# Reading the side chains of a minibinder against RsfS

Target, the ribosomal silencing factor RsfS from Bacillota: MGAGDGLVCGKAARRARSDHETNTDKQRHGGIQLNETIKQKALGVCEVLYNKKALDIVAIHVADKTIVADWFIICSGRAVQQVKSLADEVDHKAEELGLTLRRSEGYGEGKWVVLDFADILVHIFYPDERKYYNMERLWDEDDSAIRYSLLREEEEREAARLKKEQGAKE

Starting minibinder, 71 residues: NPDFDEFAKRLKKKLRAEFRANGAVTLDAIYAAAEETAKEMPQIKEYGYSYAAITMEGIKLAEEVDKEEKQ

Structure prediction before any mutation:
Amino acid sequence: MGAGDGLVCGKAARRARSDHETNTDKQRHGGIQLNETIKQKALGVCEVLYNKKALDIVAIHVADKTIVADWFIICSGRAVQQVKSLADEVDHKAEELGLTLRRSEGYGEGKWVVLDFADILVHIFYPDERKYYNMERLWDEDDSAIRYSLLREEEEREAARLKKEQGAKE
Amino acid sequence: NPDFDEFAKRLKKKLRAEFRANGAVTLDAIYAAAEETAKEMPQIKEYGYSYAAITMEGIKLAEEVDKEEKQ
């Protein structure tokens, strides 16, 4: 029944009434994080996960596919303990990102953890579970997902190349 | 799994009823319907299906209901 408490919250209810809720100004209340778009918050979560060494981070924009969230973020940890550590770190950084954790599921087993931040659902998998459930096939059929790990890895390679070129001139 | 197929069928029926009563299926309604259906079929949890899997199936089924009812 502890899962029952974790099952109660309503991102979809807020989403279903979005035309009325556009009058809430908490996203406009003067903080840099309060002014960020939901996309920028989702990318912030991806960066937290990347810095904590999550594997294969993918962000899927789902606002046009379902009313329950704007973004699904999917990643893997290499071991149960890393899955739990990734969940802890996202939760730890959530306030800084302007996100409030409403509920979580699966933390105890560390095989598939879901963090519900209302507009953003974060899925942290042990690799076998990710392969078995194959969420990306269901939610990224149009192949439009942001492959965050690949993008960040390329950015780091380019930054390293530029530093070597600059050092060689000196 | 045939038991998960039956679970999904029952869950979808509850979500359709929710849509017809309220014009939409909210995430809270999905959570509640999934919990109710899991009580009817405790073997689903005994087989190791997580609440995450049950909830995500509910989200998928709610989208199907929304599309079907708006046709």

The site centres on the target's strands, which present aromatic W112 and F72 near charged R102, R103, E105 and D116. A loop carrying V68 and a helical stretch carrying Y133, M135 and W139 complete it. The binder faces this surface with helices 2 and 4.

All structures and outcomes here are computed, not measured, so real binding may differ. Each candidate is one change to the current lead, initially the starting design.

## 1. T26->W

Binder T26 sits in a loop and has no consistent contact with the target. The predicted verdict on T26->W is detrimental. The variant cannot be placed reliably, so contacts offer no explanation, and threonine stays.

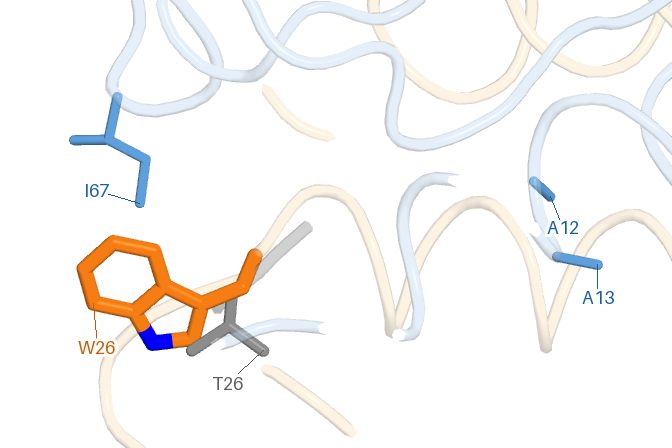
T26->W beside target A12, A13 and I67, with the old side chain gray, the new one orange and target residues blue. Dashes in these pictures mark polar contacts in a single prediction; the text follows the consensus of the predictions, so the two can differ.

## 2. S50->W

Binder S50, another loop residue, only grazes target W112. S50->W is expected to yield a much looser binder. No dependable binding arrangement emerges, perhaps because an indole needs more room than this loop position offers.

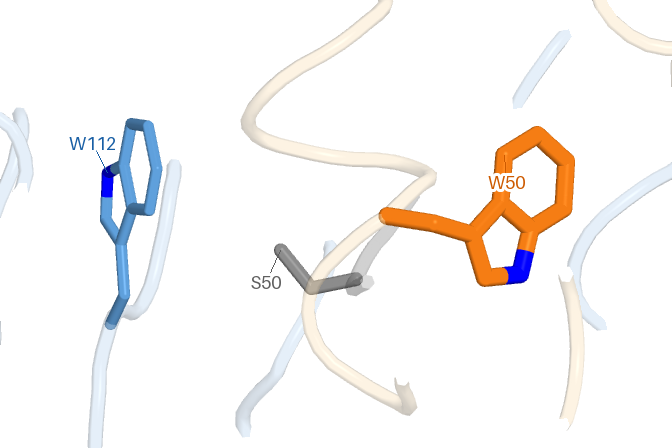
S50->W near target W112, with the variant overlaid on the earlier design's pose.

## 3. L27->I

On binder helix 2, L27 rests against target V68. Once L27->I is made, the modelled grip is looser than the current lead's. The binder's placement becomes uncertain. Isoleucine is just as greasy, so its branching next to the backbone may be the trouble.

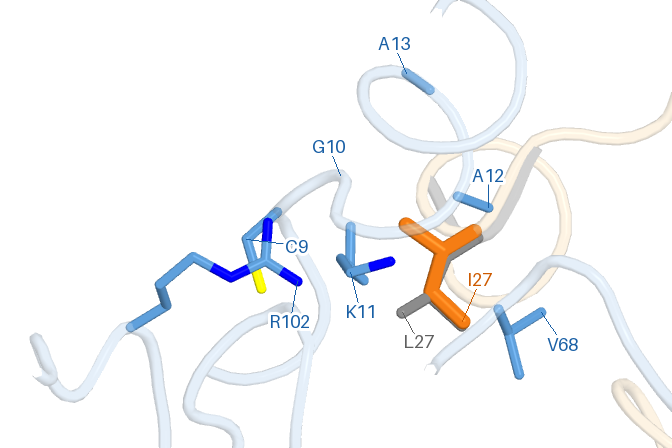
L27->I overlaid on the earlier pose, with target V68, R102 and the stretch from C9 to A13.

## 4. A52->P

Binder A52, on helix 4, touches target W112. Versus the current lead, A52->P is predicted to bind better, and it is carried forward.

Proline keeps W112 and adds target E105, G106 and V114, while binder Y51 also comes against E105. Proline is often tolerated in a helix's first turn, and its ring probably covers surface that a methyl group cannot reach.

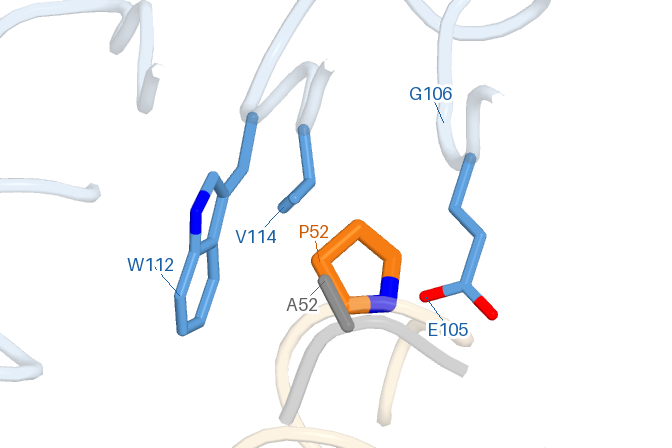
A52->P with target E105, G106, W112 and V114.

## 5. D28->S

In the current lead, D28 on helix 2 forms a salt bridge with target R102. D28->S is predicted to be strongly detrimental to binding. The complex is no longer well defined, plausibly because short, neutral serine cannot replace the charge pairing.

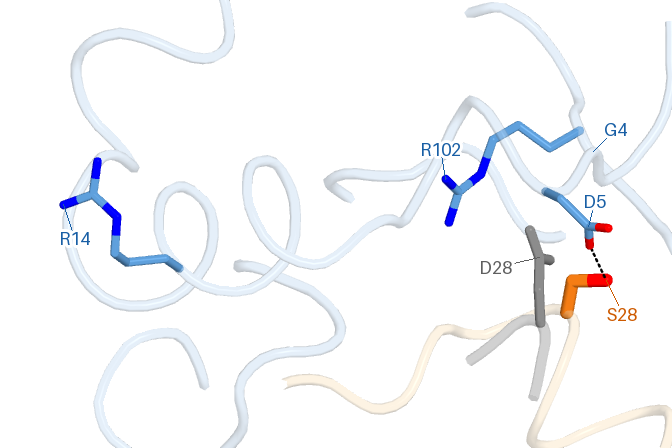
D28->S with target R102, G4, D5 and R14.

## 6. Y31->Q

Binder Y31, on helix 2, lies against target R103 and hydrogen bonds to target D116. Following Y31->Q, computed binding is far weaker. No clear docking remains. Glutamine can hydrogen bond, but presumably lacks the reach and flat face to serve both partners.

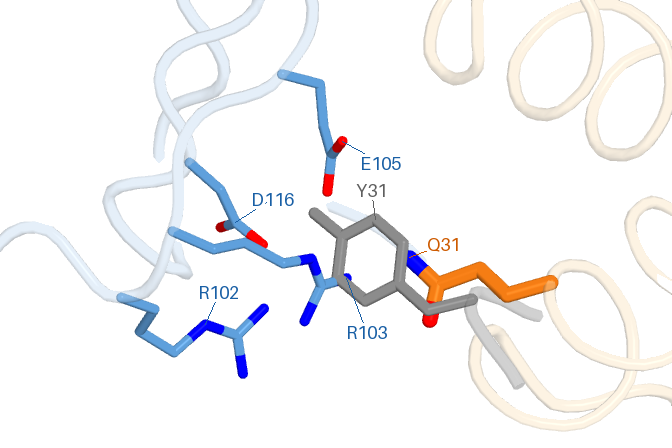
Y31->Q with target R102, R103, E105 and D116.

## 7. L27->M

Binder L27 now contacts both V68 and L121 of the target. The modelled verdict on L27->M is inconsequential, so leucine stays.

Methionine keeps V68 and touches target R102 in place of L121, while binder D28 loses its salt bridge to R102. The flexible nonpolar chain may recover through packing what the lost bridge costs.

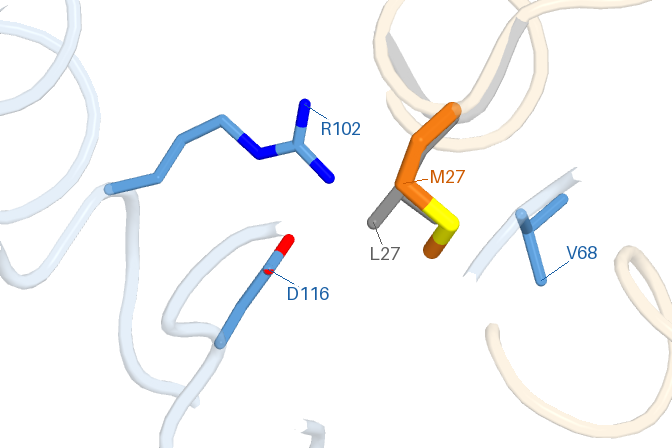
L27->M with target V68, R102 and D116, the old binder overlaid on the new pose.

## 8. Y31->A

Y31->A removes the binder ring that meets target R103 and the hydroxyl that meets target D116. It yields a far looser binder in the prediction. There is no trustworthy complex to inspect, but a methyl group seems unable to do either job.

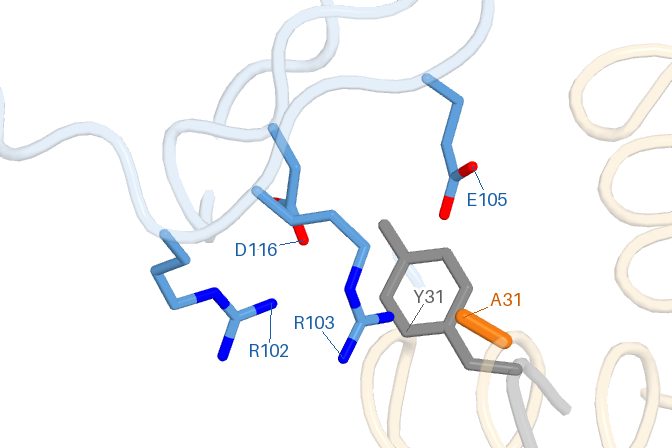
Y31->A with target R102, R103, E105 and D116.

## 9. E63->Q

Binder E63, on helix 4, just brushes target K65 and T66. With E63->Q, the binder is expected to grip more tightly, and this candidate becomes the current lead.

Glutamine hydrogen bonds to the backbone of target K65 and leans on target W139. An amide can donate a hydrogen bond where a carboxylate cannot, and is cheaper to bury beside an aromatic ring, which probably explains the gain.

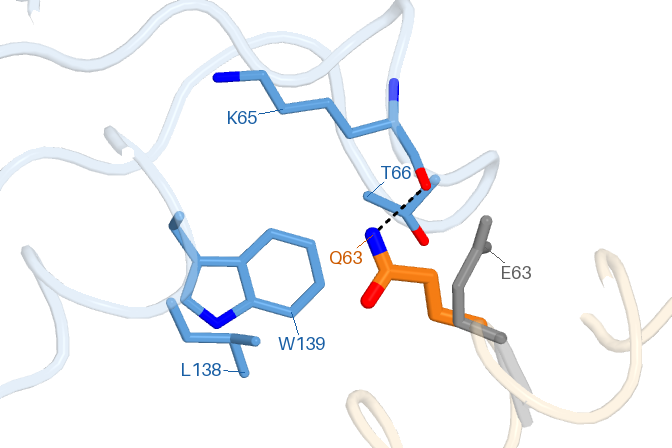
E63->Q with target K65, T66, L138 and W139.

## 10. I59->F

On binder helix 4, I59 nestles against target V68 and W139. Compared with the current lead, I59->F is predicted to bind far worse. The variant finds no convincing placement, suggesting that a rigid phenyl ring fits this space poorly.

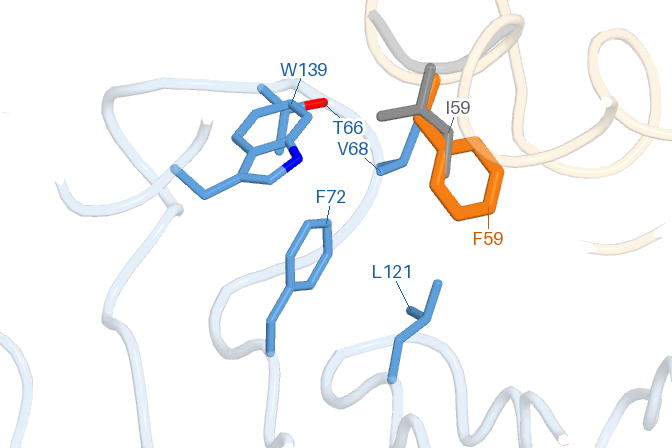
I59->F with target T66, V68, F72, L121 and W139.

## 11. Y31->W

Y31->W puts a larger aromatic where the binder's tyrosine engages target R103 and D116. The change is predicted to be very harmful to binding.

Tryptophan contacts target R103, E105 and V114 but makes no hydrogen bond to D116, and the binder moves. Its A53 reaches target W112, its T55 loses a hydrogen bond to target E105, and its D28 approaches the like charge of D116. Extra packing apparently cannot pay for the disturbed polar contacts.

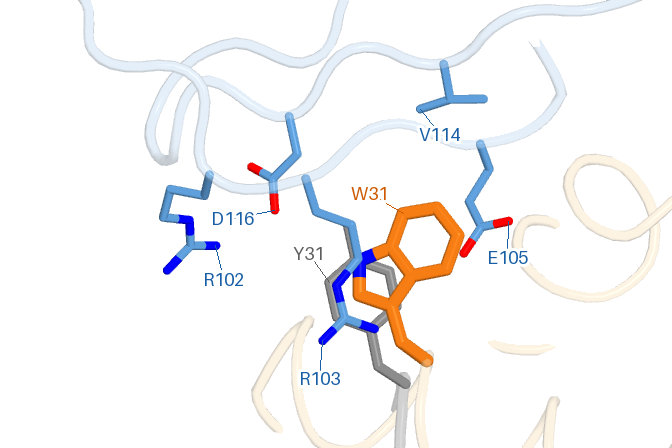
Y31->W with target R102, R103, E105, V114 and D116.

## 12. A53->M

Binder A53, on helix 4, sits against target Y133. After A53->M, modelled binding is about as tight as before, and alanine is retained.

Methionine lies on target W112 instead. Binder M56 gains target W139, while binder D28 draws near the similarly negative target D116. These effects may roughly cancel.

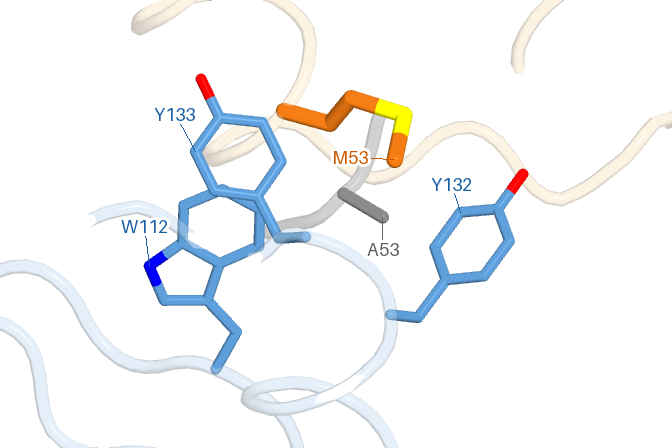
A53->M with target W112, Y132 and Y133.

## 13. I59->A

I59->A shortens the binder side chain that spans target V68 and W139. The computed verdict is strongly detrimental.

Alanine reaches only V68, and the binder resettles. Its Y31, A53 and Q63 pick up packing with target E105, W112 and K65 respectively, but Q63 also leaves W139. Together with the phenylalanine result, this suggests that position 59 needs a closely matched size.

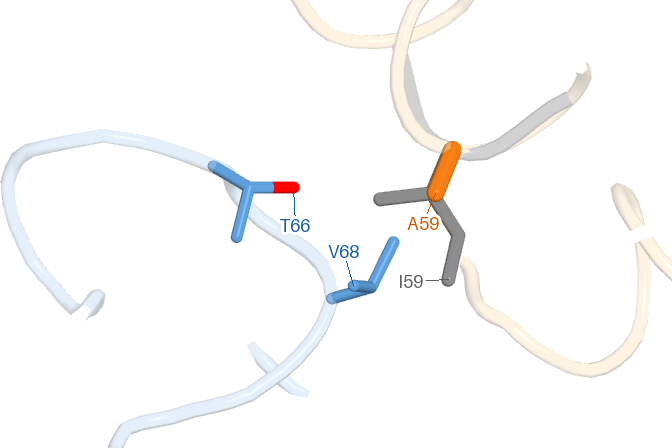
I59->A with target T66 and V68, the old binder overlaid on the new pose.

## 14. A53->G

A53->G deletes the binder methyl group that touches target Y133. It is expected to give a much looser binder. Glycine only skims target W112 and Y133, and the binding geometry changes. Since methionine is tolerated, the likely causes are lost packing and glycine's tendency to loosen helices.

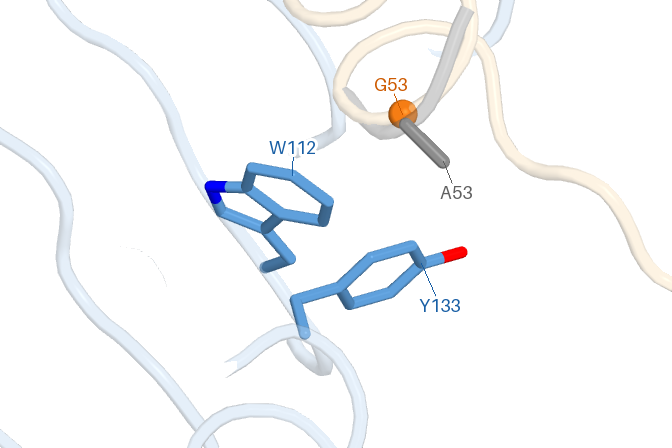
A53->G with target W112 and Y133, the old binder overlaid on the new pose.

## 15. L27->K

L27->K places a charge where the binder meets target V68 and L121. Once it is made, the predicted grip is far looser than the current lead's.

Lysine still touches V68, hydrogen bonds to the backbones of target V68 and A118, and pairs with target D116. The L121 contact disappears, as does binder D28's bridge to target R102. Methionine loses both without penalty, so the cost of partly burying a charge is the likelier cause.

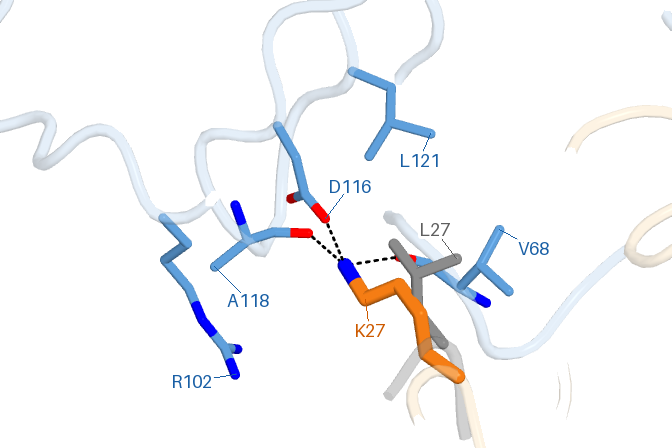
L27->K with target V68, R102, D116, A118 and L121.

## 16. Y51->A

Binder Y51, at the start of helix 4, rests on target E105. Versus the current lead, Y51->A is modelled to bind better, and it is kept.

Alanine still touches E105, so the contacts do not explain the gain. Possibly the helix seats more easily without the bulky ring.

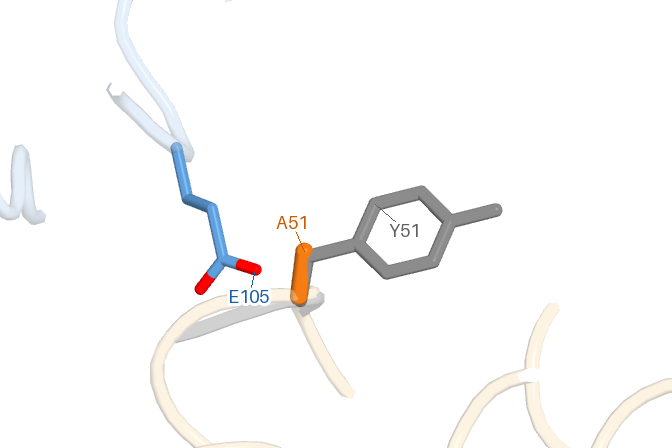
Y51->A with target E105, the old binder overlaid on the new pose.

## 17. Y31->N

Binder Y31 still lies along target R103 and bonds to target D116. Following Y31->N, the binder is expected to hold far less tightly. Its position on the target is unresolved. Asparagine is shorter than glutamine and probably fails for the same lack of ring and reach.

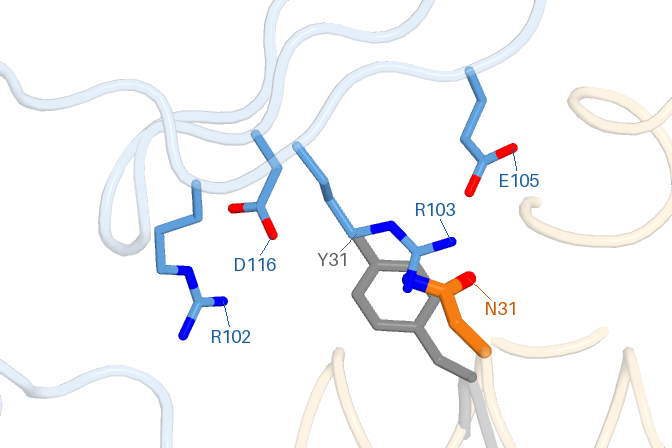
Y31->N with target R102, R103, E105 and D116.

## 18. V25->F

Binder V25, in a loop, makes only glancing contact with target I67 and V68. V25->F is predicted to be detrimental, so valine stays.

Phenylalanine and binder D66 both settle against I67, but the binder shifts and its Q63 loses target W139. The new peripheral packing seems a poor trade for that contact.

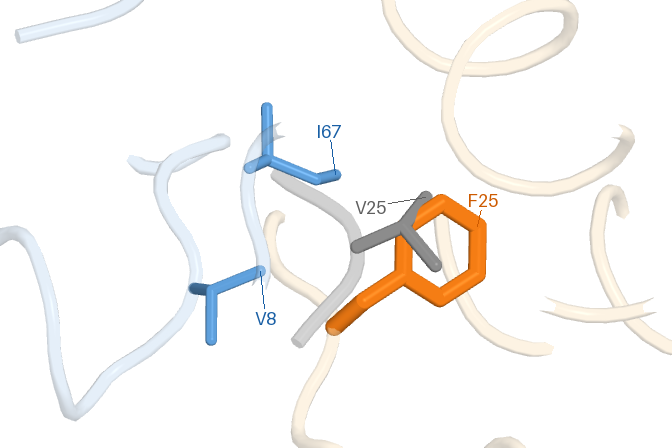
V25->F with target V8 and I67.

## What this target wants from a binder

The best design carries Y51->A/A52->P/E63->Q and is predicted to bind far better than the start, with a confidently modelled interface.

Its sequence: NPDFDEFAKRLKKKLRAEFRANGAVTLDAIYAAAEETAKEMPQIKEYGYSAPAITMEGIKLAQEVDKEEKQ

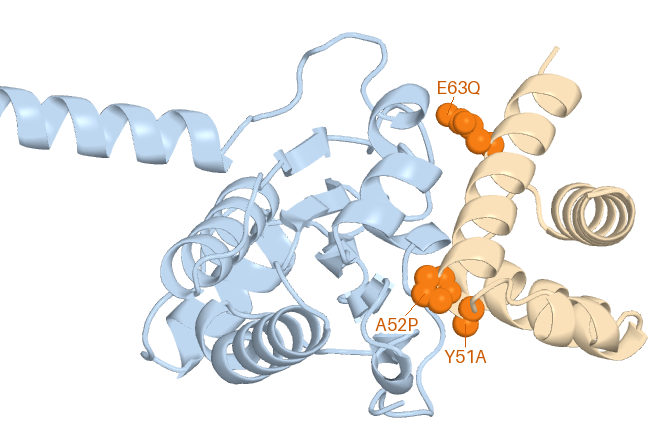
The whole final complex, with the target pale blue, the binder pale orange and side chains that differ from the start as orange spheres.

On binder helix 4, the predictions favor compact residues at the start: alanine at 51, proline at 52 over target W112 and V114, and at least a methyl group at 53. Further along, they favor isoleucine at 59 against target V68 and W139, and a neutral amide at 63 for the K65 backbone and W139. Binder M56 contacts target F72, W112, H123, Y133 and M135, and binder T55 hydrogen bonds to target E105, though neither is varied here.

On helix 2, they favor tyrosine at 31, whose ring and hydroxyl serve target R103 and D116 as no tested replacement does. Position 27 suits leucine or methionine against target V68, and aspartate at 28 pairs with target R102. Binder E35, also untested, adds a salt bridge to target R103.

The predictions argue against large aromatics at binder loop positions 25, 26 and 50, isoleucine or lysine at 27, serine at 28, glycine at 53, and a much larger or smaller side chain at 59. Added contacts alone are a poor guide, since several candidates gain them and still lose predicted affinity.